Side-chain swaps in a minibinder against a carbonic anhydrase

The binder covers a largely polar surface formed by a helix, neighbouring strands and the C-terminal tail of a carbonic anhydrase from the Parcubacteria group. The binder is a helical chain of 94 residues. Nothing here is measured in a laboratory: both the structures and the effect of each swap are computed.

The target sequence, which may be one domain of the protein, is: MDHNCSTLVLCCMDWRLSPPQANLDEVLLKNNIVEPSGFDRVIIGGGVKSLASAEKETDIAFVIRQLDIGDTLHHVKKMVLINHSDCGAYGGSASFKSVDAEHQFHFEELNKAAKLIRTKYPNIEVQSYVAHLELKDQKWSVYLINKLG

The starting binder is: NEYKKYDKKLEKFIKLAQEIEKFKDEDIEKKLGKDELAYIYLFWAYTNLYYNAKDKKDEAKYKENAKSLYELMKKKFGEEFVKESESSYKGLNQ

A model of the two together, with the target as the first chain:
């Protein structure tokens, strides 16, 4: 029980997601997506990009080894996948025709990653979110978007 | 906020996709008319439902309906219109 937690979160390294800017962890806690007792973090530039559209097979293997730790050593029961708007690894918001297209693109990436994870870990619940970044009064805030029914 | 409108629109189309028992071109055309964005959102709804289906029957239904909708979109609006959805369509076969 000393090493166990229920949830692992895979998300991007983007500095806007953490204090002193936004606080993605607090948003996750407030929305009951993670437990107050704690959760695992796998933080990688591009979020799920290395699972969904990896440039190299070895990138996939490396990320899978991190998820294996959550599964086999921490016995997580849930994996939460989060991509964010204006992600530099995907070329930023300017590379999309609209906000809707950007959100759906990231959900497609999340869908591909989730399918891979569900195949490897059939007993783990997978949740996906897009973290939408918004600049207000020179400070970034984050809002979660969940489009899956 | 623009992103909040996306949330409402997609949720609306997910509900519509779930309510359709049997995919028929004429029923879809009656509901959506010539609203090109509505077709795209319904396609996105089917792909999202496919990837997140909890049983094989629903997975197969949403996959089949997504493919049928893509073909209807191609027939109705042409190949250039469906070009940006082609990657998602091909992904349904993986």
């Amino acid at each position: 029980m000393d090493h166990n937690c229920s949830t692992l979160v895979l998300c991007c390294m983007d500095w806007r997601l953490s204090p002193p800017q936004a606080n993605l962890d607090e948003v996750l806690l407030k929305n009951n997506i993670v437990e107050p007792s704690g959760f695992d973090r796998v933080i990688i530039g591009g979020g799920v990009k290395s699972l969904a559209s990896a440039e190299k097979e070895t990138d996939i293997a490396f990320v899978i080894r991190q998820l294996d730790i959550g599964d086999t050593l921490h016995h997580v029961k849930k994996m939460v996948l989060i991509n964010h708007s204006d992600c530099g690894a995907y070329g930023g918001s300017a590379s999309f025709k609209s906000v809707d297209a950007e959100h759906q693109f990231h959900f497609e990436e999340l869908n591909k990653a989730a399918k891979l994870i569900r195949t490897k870990y059939p007993n783990i619940e997978v949740q996906s979110y897009v973290a939408h970044l918004e600049l207000k009064d020179q400070k970034w805030s984050v809002y979660l978007i969940n489009k899956l029914g | 906020n623009e992103y909040k409108k996306y949330d409402k629109k997609l949720e609306k189309f997910i509900k519509l996709a779930q309510e359709i028992e049997k995919f028929k071109d004429e029923d879809i055309e009656k509901k959506l008319g010539k609203d090109e964005l509505a077709y795209i959102y319904l396609f996105w709804a089917y792909t999202n439902l496919y990837y997140n289906a909890k049983d094989k029957k629903d997975e197969a239904k949403y996959k089949e309906n997504a493919k049928s909708l893509y073909e209807l979109m191609k027939k109705k609006f042409g190949e250039e219109f469906v070009k940006e959805s082609e990657s998602s369509y091909k992904g349904l076969n993986q």

In the starting model, the binder's first helix sets Tyr3 against the target's His103, His132 and Ile145, with Tyr6 close by. Its third helix follows the target from Asp100 to Arg118, using Tyr41, Trp44, Asn48, Tyr50, Tyr51 and Asn52. Each variant is made from, and compared with, the best design so far, called the reference.

The Y6F, K9G and W44F variant shows far poorer predicted binding. In the reference, binder Tyr6 lies against the target's Asp100, His103, Gln104 and Phe107 and hydrogen-bonds to Gln104. Binder Lys9 grazes Asp100, and Trp44 covers Asp100, Ala101 and Gln104. The swaps remove a hydroxyl, put flexible glycine into a helix and shrink a ring. The variant has no reliable modelled placement, and the loss cannot be assigned to one swap.

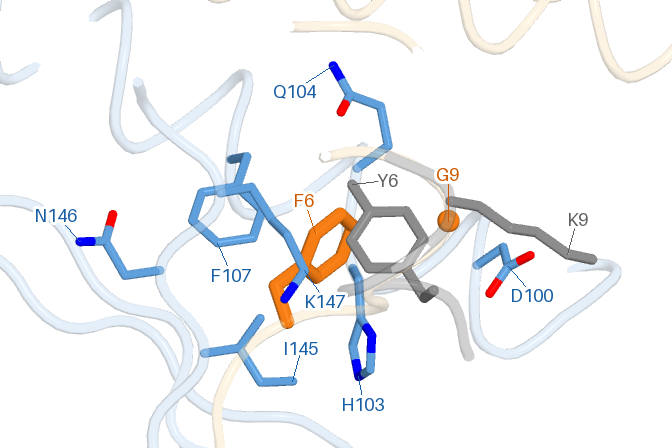
Y6F and K9G are overlaid on the reference pose near target Asp100, His103, Gln104 and Phe107, with old side chains gray, new ones orange and target residues blue. Each close-up shows one of several predicted models, with close polar atoms joined by dashes; the description keeps to bonds found in a majority of the models.

For the N1K and N52I variant, the interface is predicted to bind far worse. Binder Asn1 has no lasting contact with the target, whereas Asn52 hydrogen-bonds to the target's Asn111 and Arg118. Isoleucine cannot make those bonds, which may matter, but the complex is too uncertain to inspect and the two swaps are not separated.

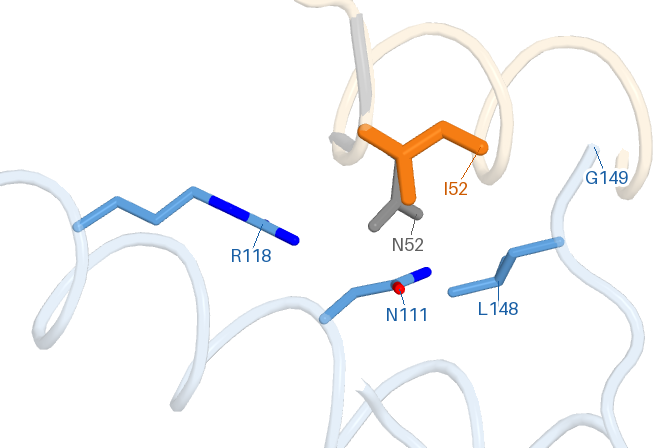
N52I is overlaid on the reference pose beside target Asn111 and Arg118.

Carrying N1F alone, the binder is expected to be much weaker than the reference. The swap puts a hydrophobic ring on the binder's terminal loop, where asparagine has no persistent target partner, and no dependable pose emerges. The contacts do not explain this result.

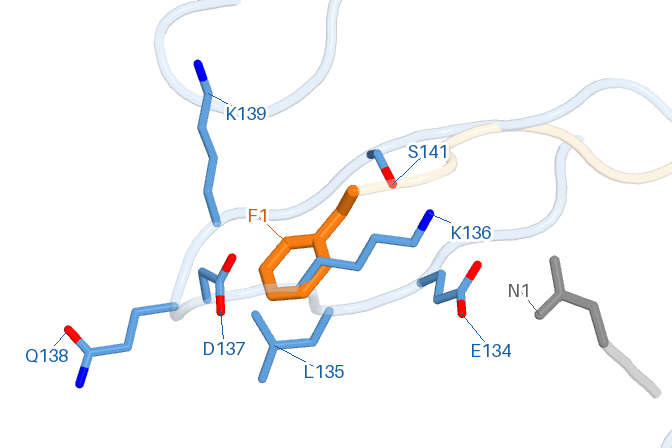
N1F is overlaid on the reference pose near the target stretch from Glu134 to Lys139.

Carrying Y50D and N52S, the binder is predicted to bind far worse than the reference. Binder Tyr50 hydrogen-bonds to the target's Lys115, and Asn52 to Asn111 and Arg118. Both replacements are polar but shorter, so they may fail to reach these partners. With the variant's position unresolved, that remains an inference.

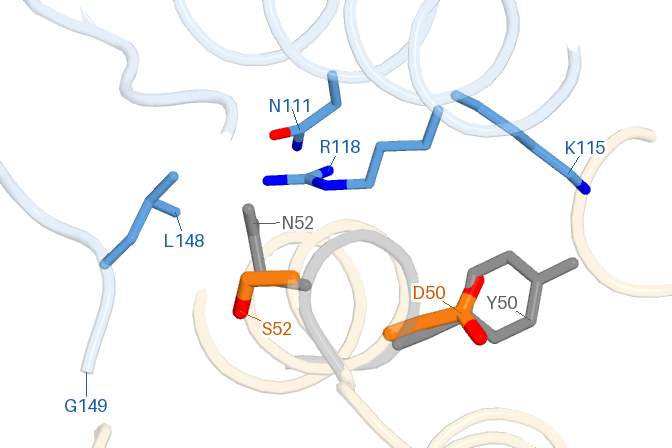
Y50D and N52S are overlaid on the reference pose near target Asn111, Lys115 and Arg118.

N52W, when compared with the reference, produces roughly equivalent predicted binding. Binder residue 52 gives up its hydrogen bonds to the target's Asn111 and Arg118, and the indole rests instead on Lys147, Leu148 and Gly149 of the target's tail. Binder Tyr3 also picks up target Leu144. The new packing appears to offset the lost polar contacts, so asparagine is not essential here. The swap is not kept.

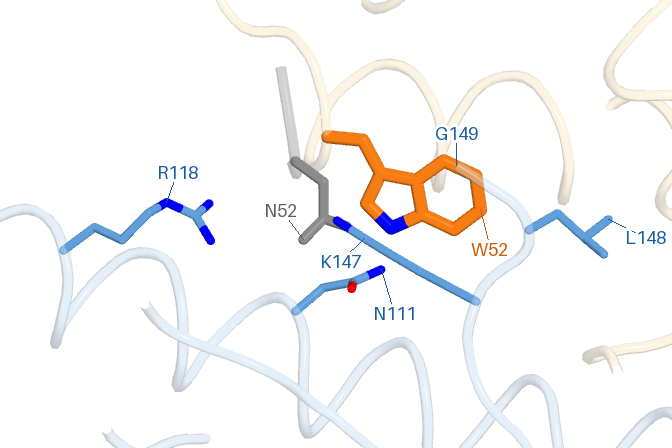
N52W is shown with target Asn111, Arg118, Lys147, Leu148 and Gly149.

Predicted binding after S88P deteriorates sharply. Ser88, in the binder's fifth helix, only brushes the target's Glu108, and the variant cannot be placed with any certainty. Proline lacks the backbone amide hydrogen that a helix needs, so a disturbed helix is a likelier cause than the loss of so slight a contact.

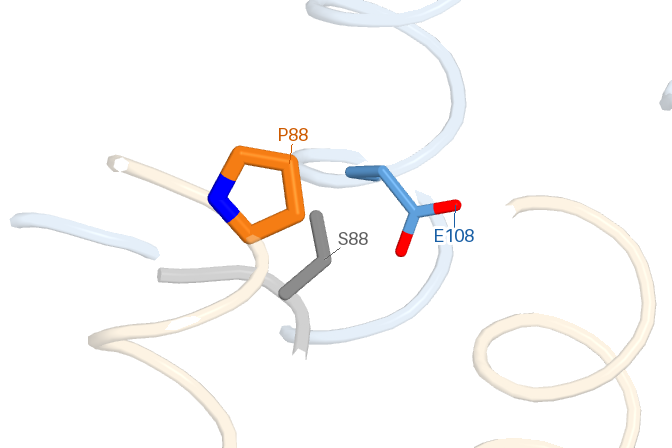
S88P is shown with target Glu108.

The L10E and W44Y variant shows much poorer modelled binding. Binder Leu10 is in marginal contact with the target's Gln104, while Trp44 spans Asp100, Ala101 and Gln104. Glutamate brings negative charge toward an already acidic stretch of the target, and tyrosine offers a smaller ring system. Either could be harmful, and there is no trustworthy structure to distinguish them.

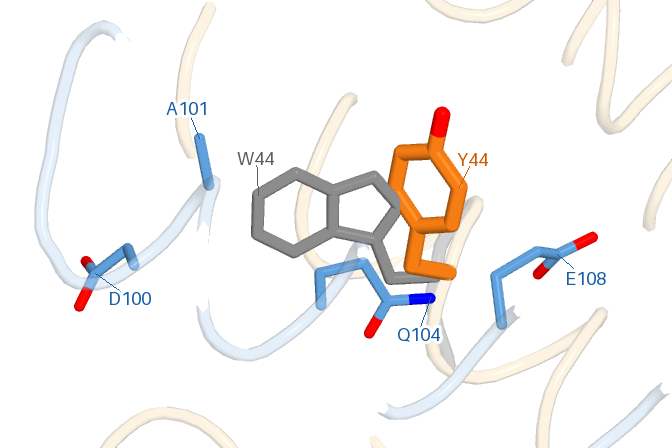
W44Y is overlaid on the reference pose beside target Asp100, Ala101 and Gln104.

For the Y6F variant, the interface is predicted to bind better. Binder Phe6 loses the tyrosine's hydrogen bond to target Gln104, but keeps its packing against Asp100, His103, Gln104 and Phe107 and adds Ile145. Elsewhere, binder Tyr3 gains a hydrogen bond to target Glu134, and binder Ile14 meets target Leu148. A plain ring probably sits more comfortably by Phe107 and Ile145 than one bearing a hydroxyl. This variant becomes the reference, and it suggests that the first variant's loss involves K9G, W44F or their combination with Y6F.

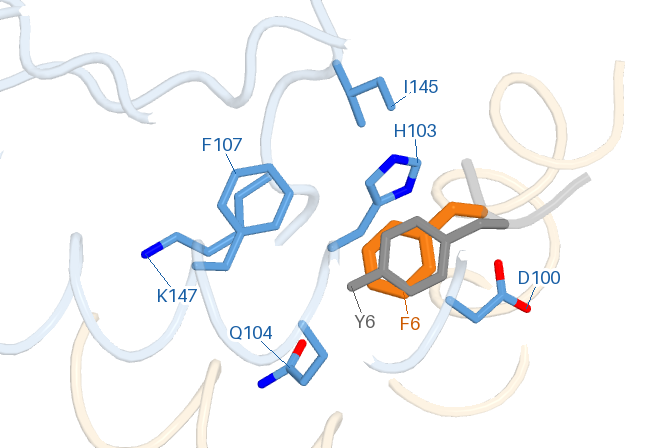
Y6F is shown among target Asp100, His103, Gln104, Phe107 and Ile145.

Carrying W44F, the binder is expected to be far weaker than the new reference. Where Trp44 covers the target's Asp100, Ala101 and Gln104, phenylalanine retains Gln104 and otherwise meets Phe107 and Glu108. Binder Phe6 loses Asp100, Ile14 loses Leu148, and Asn48 loses its hydrogen bond to Gln104. The broad indole seems to hold its neighbours in register along the target helix.

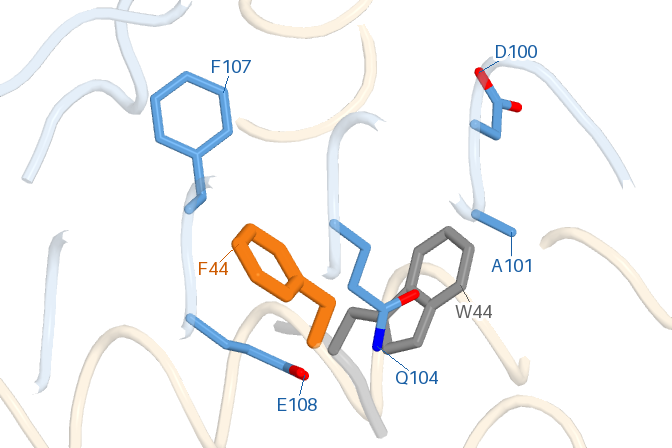
W44F is shown with target Asp100, Ala101, Gln104, Phe107 and Glu108.

Carrying N52E and K83E, the binder is predicted to bind far better than the reference. In that reference, binder Asn52 only skims the target's Asn111, Arg118, Lys147 and Gly149. Glutamate forms salt bridges with Arg118 and Lys147 and lies against Lys147 and Leu148. Binder Asn48 gains a hydrogen bond to the backbone of Lys147, and the backbone of Tyr51 gains one to Arg118, although Tyr3 releases target Glu134 and Lys4 releases target Tyr143. Binder residue 83 has no regular target contact before or after. An acid between basic side chains is the natural explanation, but this variant does not isolate it. Both swaps are carried forward.

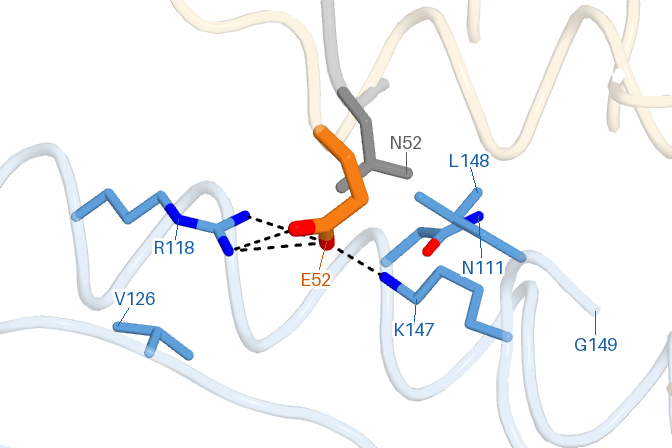
N52E is shown with target Arg118, Lys147 and Leu148.

E84D, when compared with the reference, produces tighter predicted binding. Glu84, in the binder's fifth helix, lies against the target's Lys97 and forms a salt bridge with it. Aspartate keeps the bridge without the packing. The shorter acid may give up less freedom of movement on pairing, though the contacts alone do not explain the gain. Asp84 joins the reference.

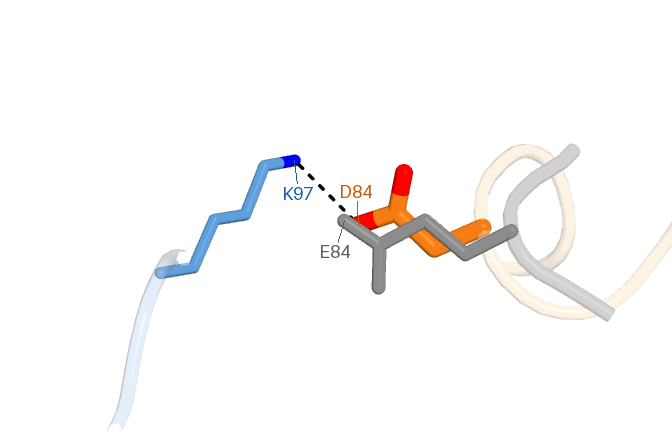
E84D is shown with target Lys97.

Modelled binding after E11K and S87L deteriorates greatly. Binder Glu11 is at the fringe of the target's Gly149, and Ser87 has no consistent target partner. One swap reverses a charge beside the target's tail, and the other adds hydrophobic bulk to the binder's fifth helix. The variant settles into no credible pose, and the reference contacts do not show which swap is responsible.

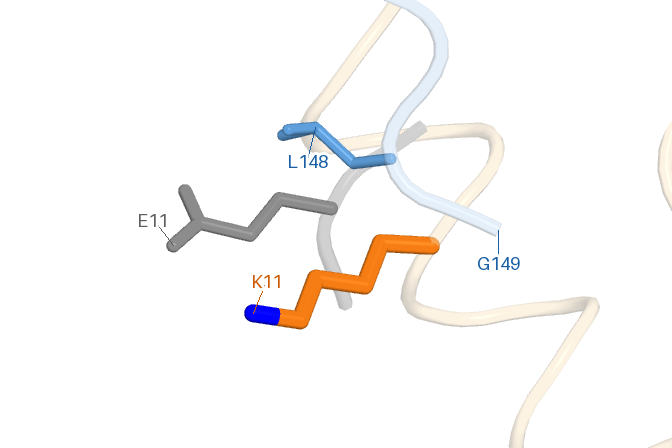
E11K is shown near target Leu148 and Gly149.

The W44F variant of the current reference shows far poorer predicted binding. Of the tryptophan's target partners, Asp100, Ala101 and Gln104, phenylalanine keeps only Gln104. The binder's first helix also rearranges its contacts: Tyr3 gains His132 and Tyr143, Lys4 replaces Lys5 against Tyr143, and Asp7 loses its hydrogen bond to Asn146. In both backgrounds the smaller ring loses Asp100 and Ala101, and the added salt bridges do not compensate.

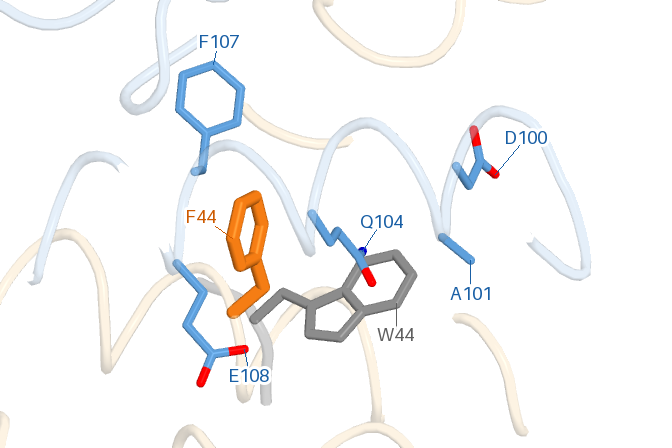
W44F is shown beside target Asp100, Ala101 and Gln104.

For the W44H and D84E variant, the interface is computed to bind far worse. Histidine puts a small polar ring where binder Trp44 covers the target's Asp100, Ala101 and Gln104, and D84E lengthens the acid paired with target Lys97. No convincing complex is obtained. The loss fits the other replacements of Trp44, but this variant also undoes a favorable swap, so the two effects are confounded.

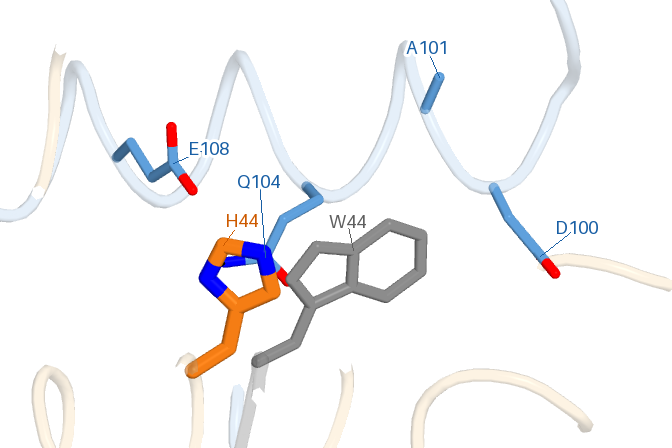
W44H is shown near target Asp100, Ala101 and Gln104.

Carrying K9R and D84E, the binder is expected to be weaker than the reference. Binder Lys9 by now forms a salt bridge with target Asp100, and arginine preserves it. Glu84 likewise preserves the bridge to target Lys97 and regains its packing there. Binder Tyr3 gains His132 and Glu134, while Lys5 loses Tyr143 and Asp7 loses a hydrogen bond to Asn146. The decline agrees with the earlier preference for aspartate at 84, leaving the effect of arginine unknown.

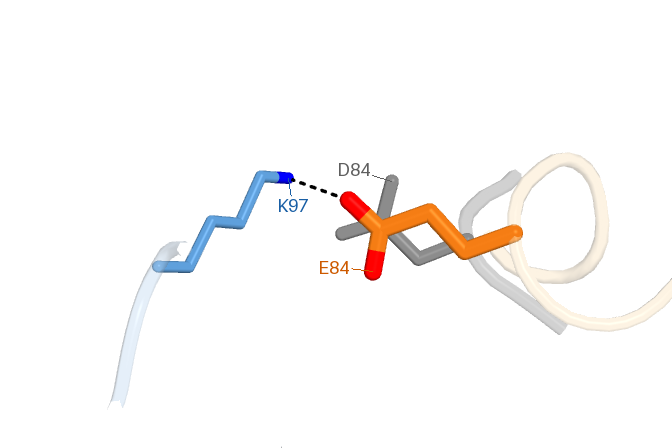
D84E is shown with target Lys97.

Carrying L10S, E11K and L37K, the binder is predicted to bind better than the reference. Binder residue 10 stays in glancing contact with target Lys147. Where Glu11 only grazes Gly149, Lys11 hydrogen-bonds to the target's Asn146, including its backbone, and extends along Leu148 and Gly149. Binder Lys37 forms a salt bridge with target Asp100, where leucine has no stable contact. Binder Glu2 gains Val99 and Tyr3 regains His132 and Glu134, while Asp7 loses its hydrogen bonds to Asn146 and Lys5 leaves Tyr143. Both lysines are plausible contributors, but neither is tested alone. Since E11K is tolerated here, its earlier setback may reflect S87L or the different background. All three swaps enter the reference.

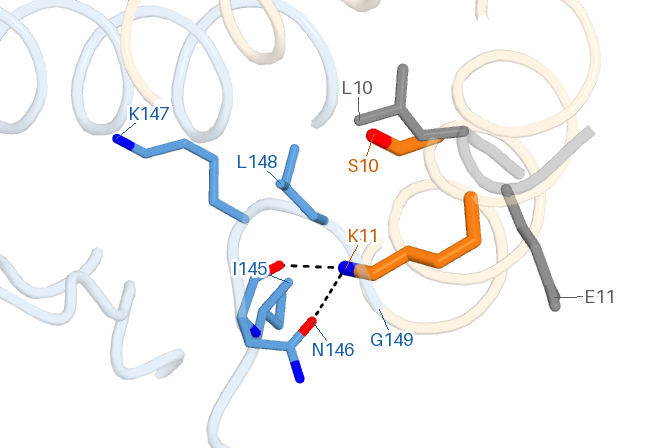
E11K and L10S are shown beside target Asn146, Lys147, Leu148 and Gly149.

E52N, when compared with the reference, produces much looser predicted binding. Binder Asn52 hydrogen-bonds to the target's Asn111 and Arg118 and still touches Leu148, but the salt bridges to Arg118 and Lys147 are gone. Among other shifts, binder Tyr3 trades Glu134 for Ile145, and Lys4 loses Tyr143. Because Glu83 remains, this reversal isolates position 52 and supports the inference that its negative charge matters. The reference keeps Glu52.

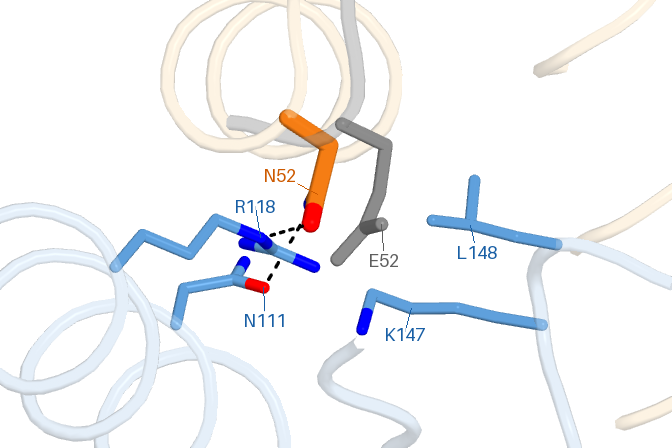
E52N is shown with target Asn111, Arg118, Lys147 and Leu148.

The best design overall carries Y6F, L10S, E11K, L37K, N52E, K83E and E84D. It has a confidently modelled interface and is predicted to bind far better than the start.

Its sequence is: NEYKKFDKKSKKFIKLAQEIEKFKDEDIEKKLGKDEKAYIYLFWAYTNLYYEAKDKKDEAKYKENAKSLYELMKKKFGEEFVEDSESSYKGLNQ

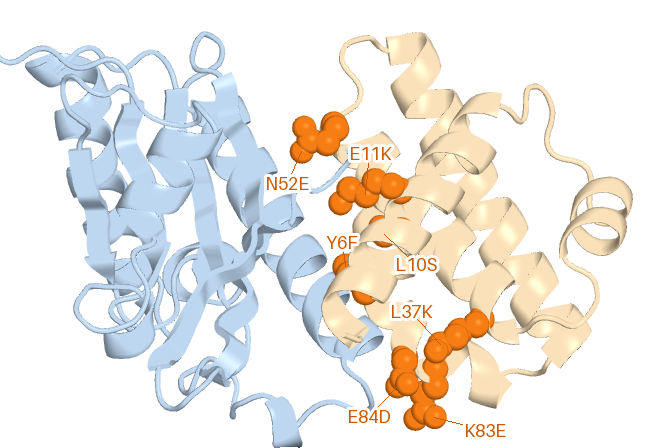
The final complex is shown with the target pale blue, the binder pale orange and the side chains that differ from the start as orange spheres.

For this target, the predictions favor aromatic packing flanked by complementary charges. The best-supported binder choices are tryptophan at 44 over the target's Asp100, Ala101 and Gln104, phenylalanine at 6 against Phe107 and Ile145, glutamate at 52 between Arg118 and Lys147, and aspartate rather than glutamate at 84 beside Lys97. Lysines at binder positions 11 and 37, facing the target's tail and Asp100 respectively, are favored only as part of a group of swaps. Binder Tyr3, Asp7, Tyr41, Asn48 and Tyr51 add hydrogen bonds and packing in the model, but their alternatives are untested. The predictions argue against a smaller ring at 44, a return to neutral asparagine at 52, proline within the helix at 88 and, for reasons the contacts leave open, phenylalanine at position 1.